# Shaping a nanobody against a bacterial DUF2188 protein

Our target is a bacterial DUF2188 domain-containing protein, possibly just one domain of it. The site we are looking at spans a helix, the strands beside it and nearby loops, including the chain's tail.

Target sequence: MGNKNIHTVPAGNKWAVKQEGTKTPLSTHNTKSNAIQKAVTQAKKDHVEHVIHGKDGRIQDKDSYGKDPNPPKDTKR

Our starting nanobody (VHH): DVQLQESGGGLVQAGGSLRLSCAASGSISSFLKVGWWRQAPGKEREFVARIIGNLVTELADSVKGRFTISIDSAENTLALQMNRLKPEDTAVYYCFARGDRPYWGQGTQVTVSS

The two are predicted to dock like this:
């Protein structure tokens, strides 16, 4: 079992960075931009996907940072 | 109804520089991702550079150290500064924005001669 994917999700009027399947966020941020920055850093470190949600909670996009991902494989869009 | 318009392409000698700009009909900073892709004749469109969430920059390995991507908030444009250009950088460069769906500009030609 590898590392868990990293999600950027809405959390009230803030944004949370969390591991898939966990209750407690890794961090909470006032802006989506700051949450994304933290999440990308973590996803690169963990070699997992970063799943980006909109304010409605639905997935907007995903970026894969698997083993040594530069550039990410699903960024063609 | 998002419109993207590239400018700044042209003919330049190897070792030279160009700066591409992309103007958007809406706020450039409102998009989840903005970036540049390029397509050389007979090749697939390839990733060049992007900004995610207005902060995280990523560049293709082939352009790292030579190209810089930035958002100009005052002008509401996305820019690509291209330095130490090589003939293999010759391509049509497309502005890209990810909002509710992907949006593409019409492209601007960059030609690098030896």

Numbering runs sequentially along each chain and follows no antibody scheme. Every structure and outcome here is computed, with no experiment behind it.

At the start, the binder's CDR2 loop lies along the target helix from S33 to K44, while CDR1 meets the strands at target I52, D61 and D63. CDR3 reaches target Q60 and R77, and framework residues touch the tail. In each round, a script changes the running best, and we compare the result with that design.

## 1. F96D

We begin in CDR3, where binder F96 rests against target R77, and substitute aspartate. The variant comes out behind in the prediction, so we keep the starting design. It cannot be placed reliably on the target. Although aspartate could pair with arginine, a broad ring probably suits this spot better.

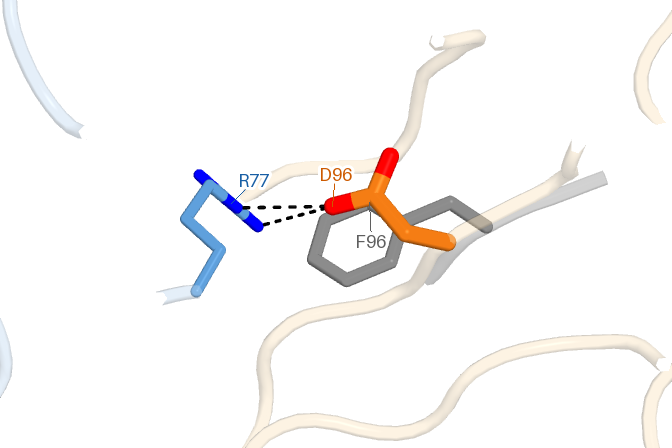
F96D beside target R77, with the old side chain gray, the new one orange and target residues blue. Throughout, dashed lines are the polar contacts of just the one model drawn; the text follows the consensus of the predictions, so the two can differ.

## 2. L55V

Binder L55, in CDR2, lies against S33 and Q37 of the target helix. With valine there, predicted binding is stronger, and this becomes the running best. V55 keeps the contact with target S33, while binder I52 eases away from target I36. A shorter side chain may fit more comfortably, but no new contact explains the gain.

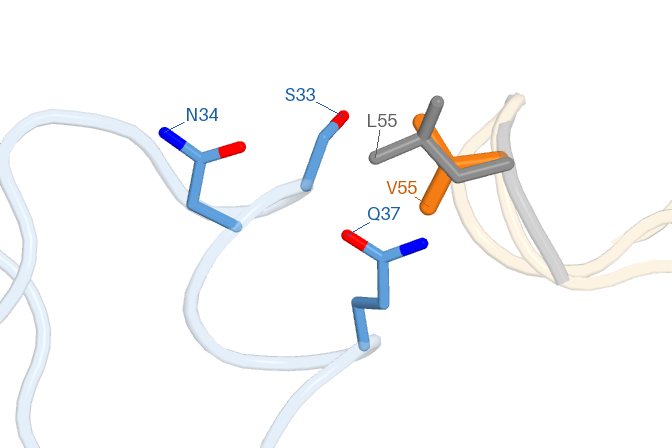
L55V with target S33, N34 and Q37.

## 3. G99Q and D100Y

Next we change CDR3 residues G99 and D100, neither of which touches the target steadily. The pair scores above the running best, and we carry both forward. Binder Q99 hydrogen-bonds to target Q60, including through backbone, and Y100 leans on the same residue. Binder R98 trades its bond to that glutamine's backbone for contact with target D61. The fuller CDR3 contact plausibly helps, though we cannot credit either change alone.

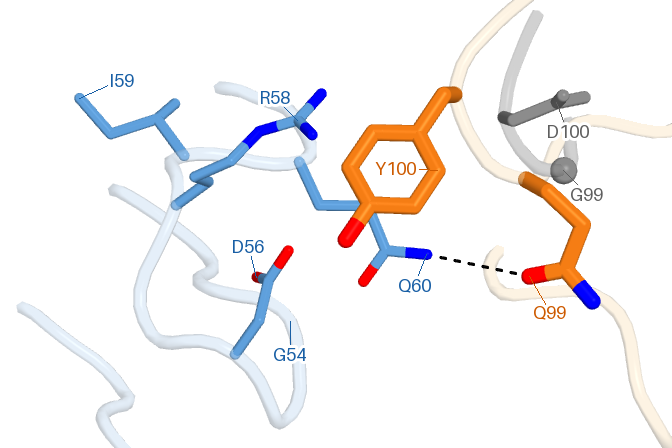
G99Q and D100Y with target G54, D56, R58, I59 and Q60.

## 4. N54W

Binder N54 only grazes target S33, and here it becomes tryptophan. The modelled interaction gets much weaker, so asparagine stays. The large ring also just skims S33. Elsewhere, binder Y100 gains contact with target R58, and binder E58 stops resting against target Y65. Perhaps the bulk disturbs CDR2 without finding a surface to cover.

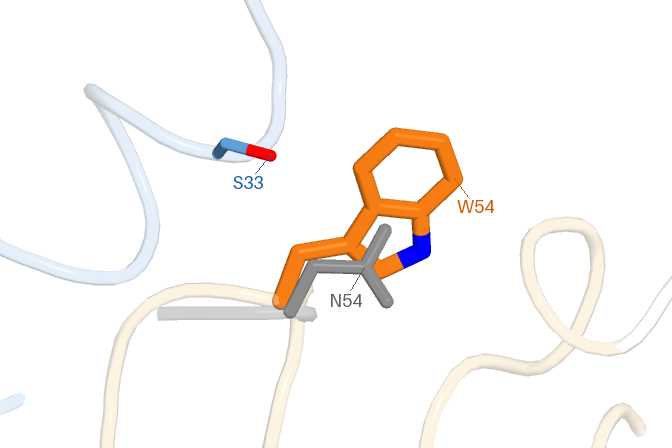
N54W beside target S33.

## 5. G53Q and E58Q

Binder G53 makes a backbone hydrogen bond to target S33. Binder E58 forms a salt bridge with target K44, and both touches and hydrogen-bonds to target Y65. With glutamine at both positions, the design is far inferior by the score and is dropped. No dependable binding geometry emerges. Crowding at the glycine, loss of the charge pair, or both could be responsible.

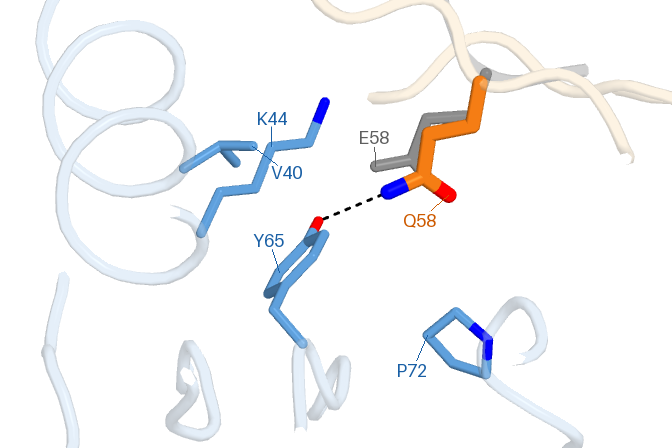
E58Q with target V40, K44, Y65 and P72.

## 6. G53L and F96D

Now leucine replaces binder G53, the partner of target S33, while aspartate replaces binder F96 against target R77. This comes out far behind in the prediction, and we keep neither. Its placement is uncertain. F96D alone cost less in an earlier design, which hints that a side chain at position 53 adds trouble.

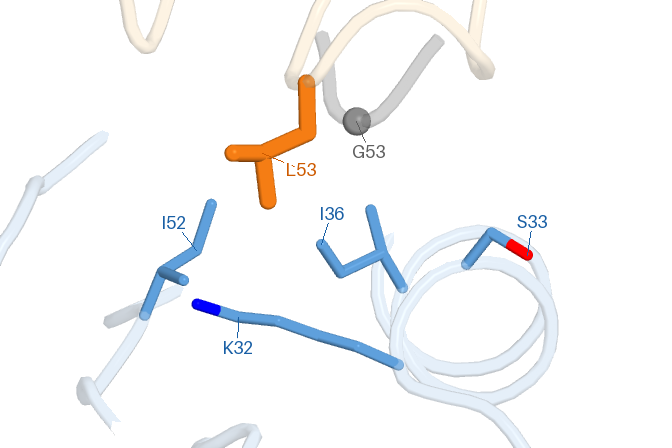
G53L with target K32, S33, I36 and I52.

## 7. L32S and R50M

Binder L32 nestles against target I52 and Q60, while binder R50 pairs with target D63 and touches P72. With serine and methionine in their places, predicted binding is much weaker, and the running best stands. We have no trustworthy arrangement to inspect. The pair removes a hydrophobic contact and a positive charge, and either loss could matter.

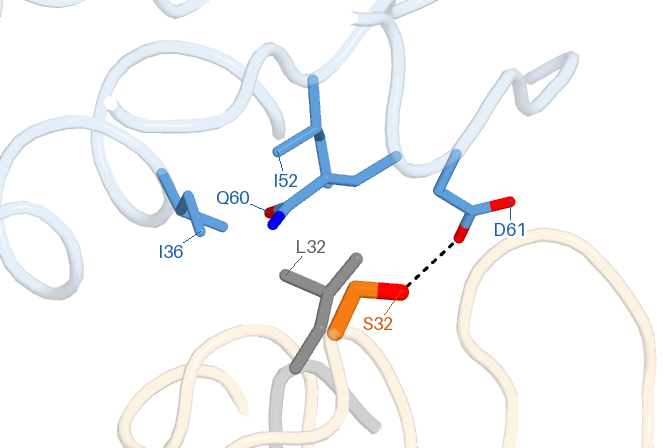
L32S with target I36, I52, Q60 and D61.

## 8. R98W

Binder R98 lies against target D61 and forms a salt bridge with it. Tryptophan here scores far below the running best and is set aside. W98 hydrogen-bonds to the backbone of target Q60, and binder L32 and Y100 gain contacts with target D61 and R58, respectively. But the salt bridge goes, as does the packing of binder E58 with target Y65 and binder F96 with target R77. The new contacts apparently cannot replace these.

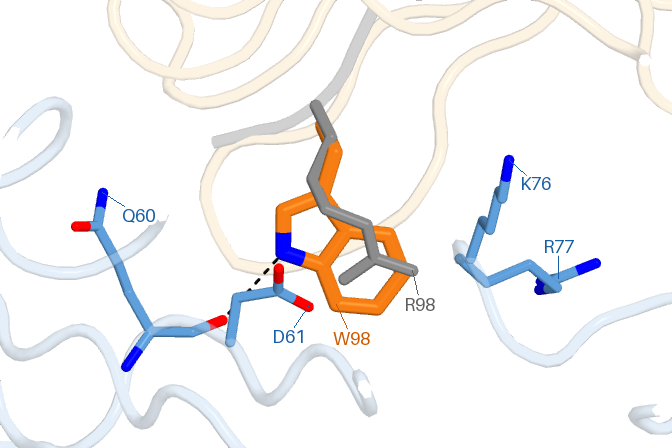
R98W with target Q60, D61, K76 and R77.

## 9. R50S

We return to binder R50, which meets target D63 and P72, and change it alone to serine. The modelled interaction gets much weaker, so we retain arginine. The variant finds no convincing position on the target. This isolates R50 as important, probably because serine has neither the reach nor the charge to pair with the aspartate.

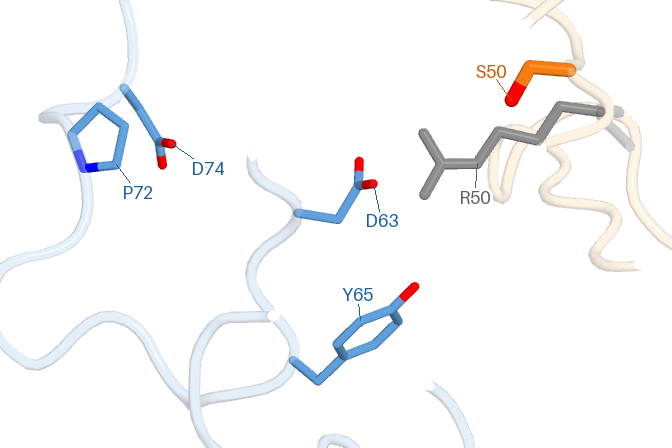
R50S with target D63, Y65, P72 and D74.

## 10. I52Q

The binder's I52 lightly brushes target I36, D63, Y65 and the target's own I52. Changed to glutamine, it leaves the design far inferior by the score, and we discard it. Q52 contacts target I36 and hydrogen-bonds to D63, while binder Y100 engages target D56 and R58. However, binder E58 loses target Y65, and binder Q99 loses its backbone bond to target Q60. A polar group in this partly hydrophobic spot may shift the whole interface.

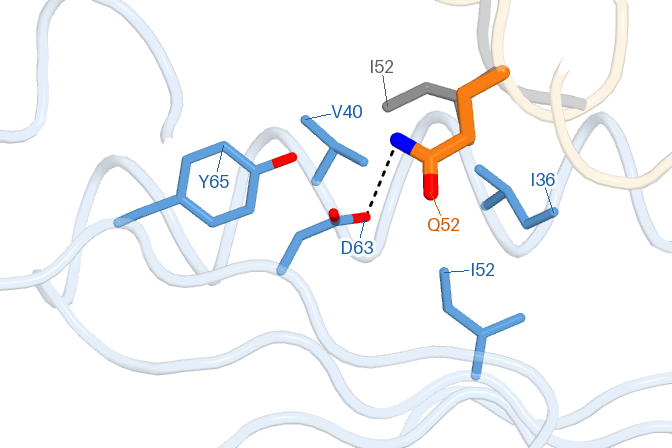
Binder I52Q with target I36, V40, I52, D63 and Y65.

## 11. L32F and L59M

Binder L32, against target I52 and Q60, becomes phenylalanine, and binder L59, just within reach of target P71, becomes methionine. Predicted binding is much weaker, and neither change is kept. The modelled complex is too uncertain to read. The ring may crowd the target strands, though this pair does not separate the effects.

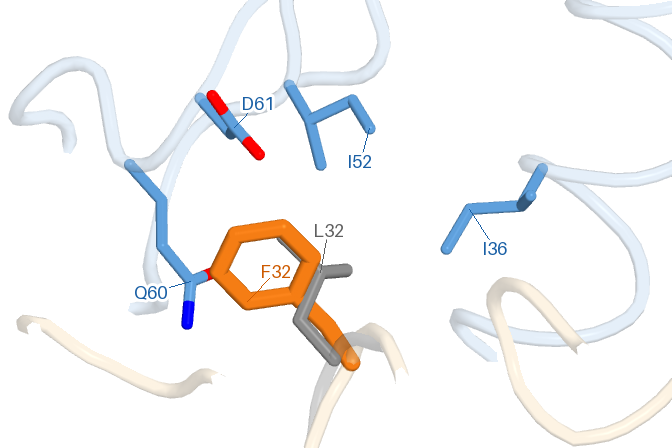
L32F, with the variant laid onto the earlier design's pose, near target I36, I52, Q60 and D61.

## 12. Y100Q

Here glutamine replaces binder Y100, whose ring leans on target Q60. The variant scores below the running best, so tyrosine remains. Q100 makes only glancing contact with that residue, and binder Q99 loses its backbone bond to it. The cost may come partly through this neighbour.

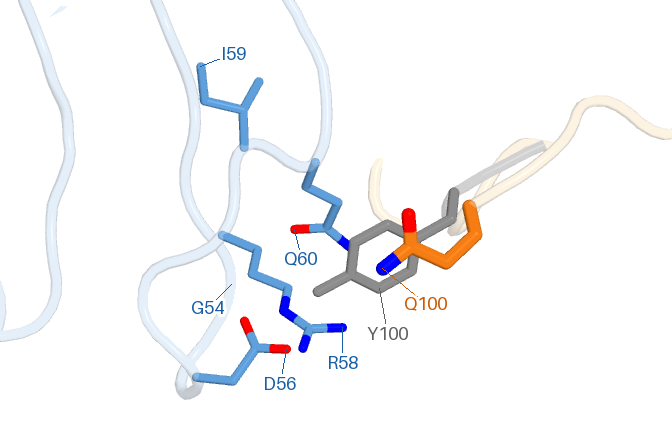
Y100Q with target G54, D56, R58, I59 and Q60.

## 13. Q99D and P102E

Binder Q99 hydrogen-bonds to target Q60, and binder P102 sits against target R77. Making both acidic leaves the prediction about level, and the running best stays. Both new residues only brush those partners, and binder E58 loses its packing with target Y65. New hydrogen bonds may compensate: binder R98 reaches the backbone of target Q60, and binder Y100 reaches target D56.

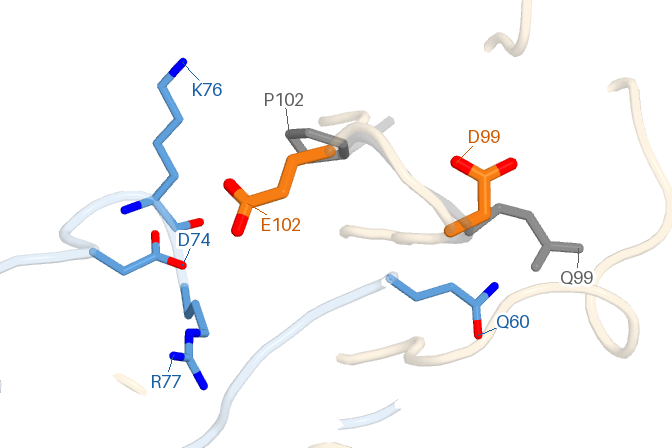
Q99D and P102E with target Q60, D74, K76 and R77.

## 14. L32Y

This time binder L32, in contact with target I52 and Q60, changes alone to tyrosine. It comes out far behind in the prediction, and we keep leucine. No reliable docking results. Together with the paired serine and phenylalanine changes, this suggests a space suited to a medium-sized aliphatic side chain.

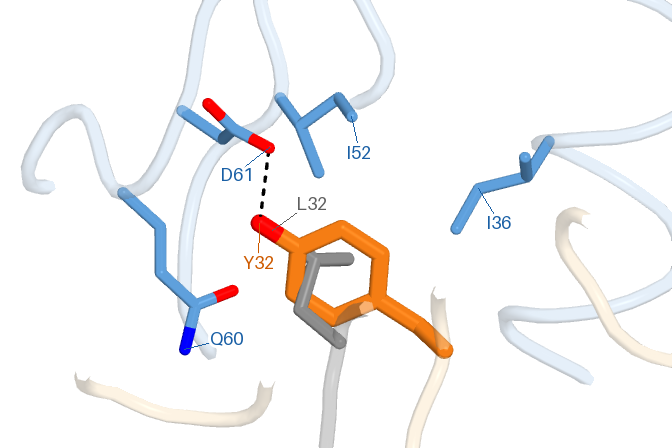
L32Y with target I36, I52, Q60 and D61.

## 15. V56Y and F96E

Binder V56 covers target I36, Q37 and V40, and binder F96 meets target R77. With tyrosine and glutamate there, the modelled interaction gets much weaker, and both are dropped. Y56 keeps target V40 and hydrogen-bonds to K44, but E96 finds no lasting partner. Binder R50 loses its salt bridge to target D63, and binder E58 loses target Y65. Either change might displace these neighbouring interactions.

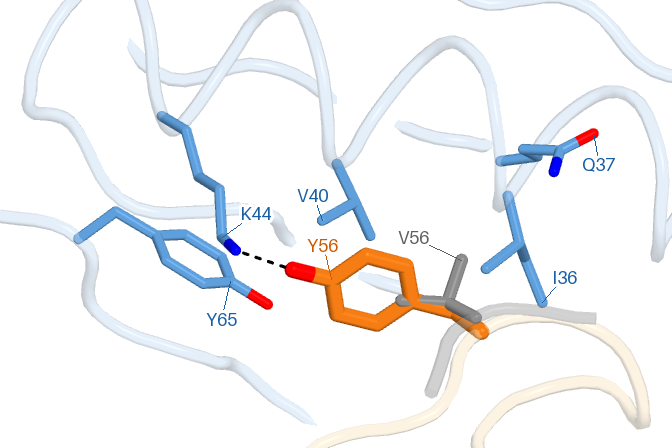
V56Y with target I36, Q37, V40, K44 and Y65.

## 16. Y100L

Now we try leucine in place of binder Y100, against target Q60. The result is inferior by the score and is not kept. L100 still touches that glutamine, but binder L32 loses contact with it and binder Q99 loses its hydrogen bonds. Hydrophobic contact alone seems insufficient to keep the surrounding residues in place.

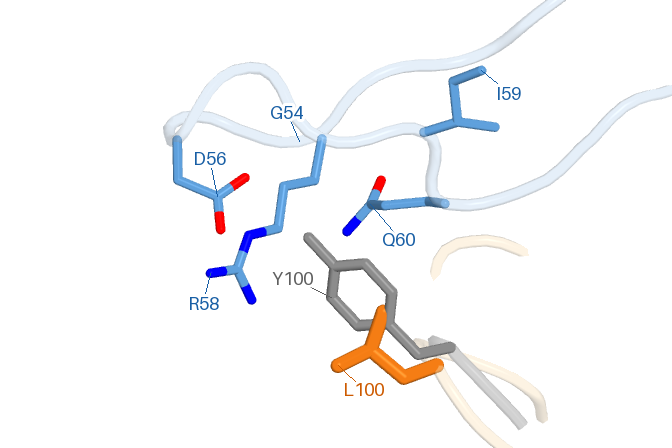
Y100L with target G54, D56, R58, I59 and Q60.

## 17. L59N and R98K

Binder L59, which skims target P71, becomes asparagine, and binder R98, paired with target D61, becomes lysine. Predicted binding is stronger, giving us a new running best. K98 preserves the salt bridge, while N59 has no steady target contact. Binder F47 now meets target R77, which also lies near the like-charged binder R50, and binder Q99 keeps only its backbone bond to target Q60. These mixed shifts do not clearly explain the gain or assign it to either change.

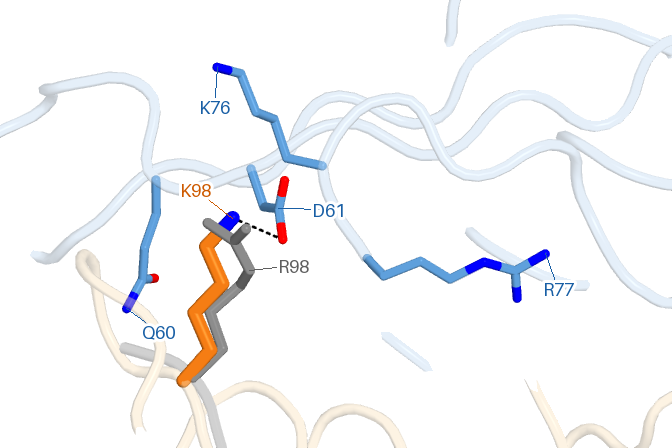
R98K with target Q60, D61, K76 and R77.

## 18. Y100N

In this new background, binder Y100 still rests on target Q60, and we substitute asparagine. The two designs score about the same, so the running best is unchanged. N100 hardly reaches the glutamine, but no other contact is lost. Since the glutamine and leucine variants both lost binder Q99's backbone bond, loop geometry may matter more than the ring.

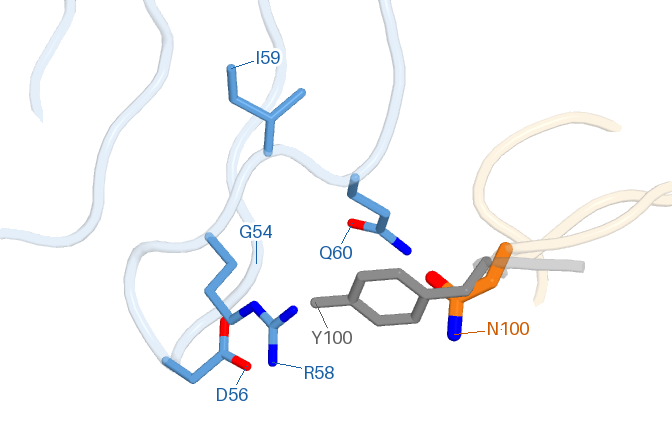
Y100N with target G54, D56, R58, I59 and Q60.

## 19. R50S and G53R

Serine replaces binder R50, which pairs with target D63 near R77, and arginine replaces binder G53, which bonds to target S33. The variant scores far below the running best and is discarded. Its position on the target is unresolved. R50S was already costly alone, and an arginine at position 53 apparently cannot stand in for the one removed.

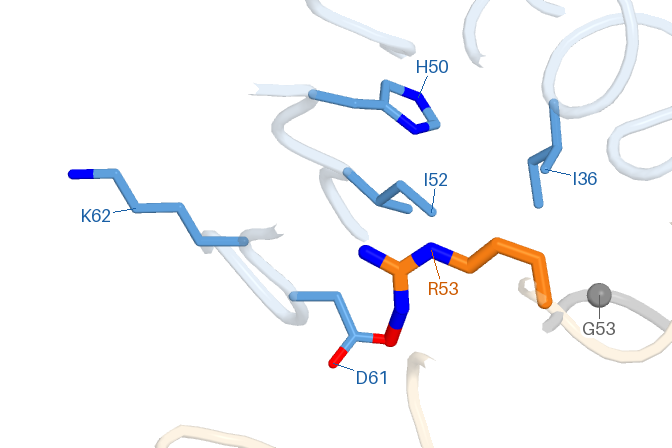
G53R with target I36, H50, I52, D61 and K62.

## What this target wants

Our overall best comes from round 17 and carries L55V, L59N, R98K, G99Q and D100Y. It comes out far ahead of the start in the prediction, with moderate confidence in the modelled interface.

Final sequence: DVQLQESGGGLVQAGGSLRLSCAASGSISSFLKVGWWRQAPGKEREFVARIIGNVVTENADSVKGRFTISIDSAENTLALQMNRLKPEDTAVYYCFAKQYRPYWGQGTQVTVSS

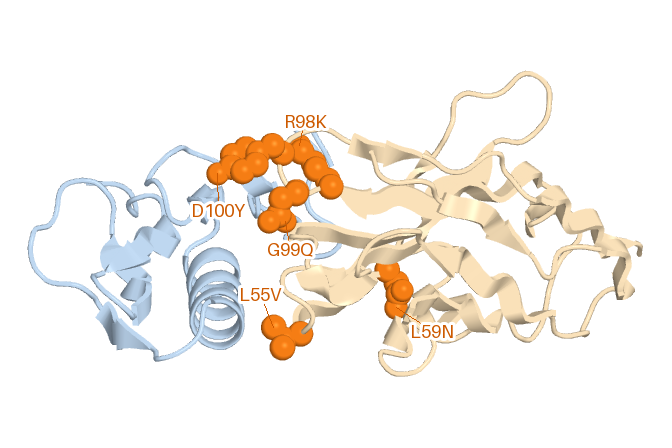
The whole final complex, with the target pale blue, the binder pale orange and side chains that differ from the start as orange spheres.

The predictions favor positive charge facing target D61 and D63, supplied by binder K33, R50 and lysine or arginine at 98, although K33 was never varied. They also favor modest aliphatic side chains: binder L32 against the strands, I52 nearby, and V55 and V56 along the helix. Binder G53 bonds to target S33, and binder E58 joins target K44 and Y65, but the evidence for G53, V56 and E58 comes only from paired changes.

In CDR3, the predictions favor binder F96 against target R77 and a loop that hydrogen-bonds to target Q60, with tyrosine or asparagine at binder position 100. On the binder, they argue against acids at 96, large rings at 32, 54 or 98, glutamine at 52 and, less certainly, any side chain at 53. Above all, they favor keeping the charge pairs intact, with compact hydrophobic residues fitted around them.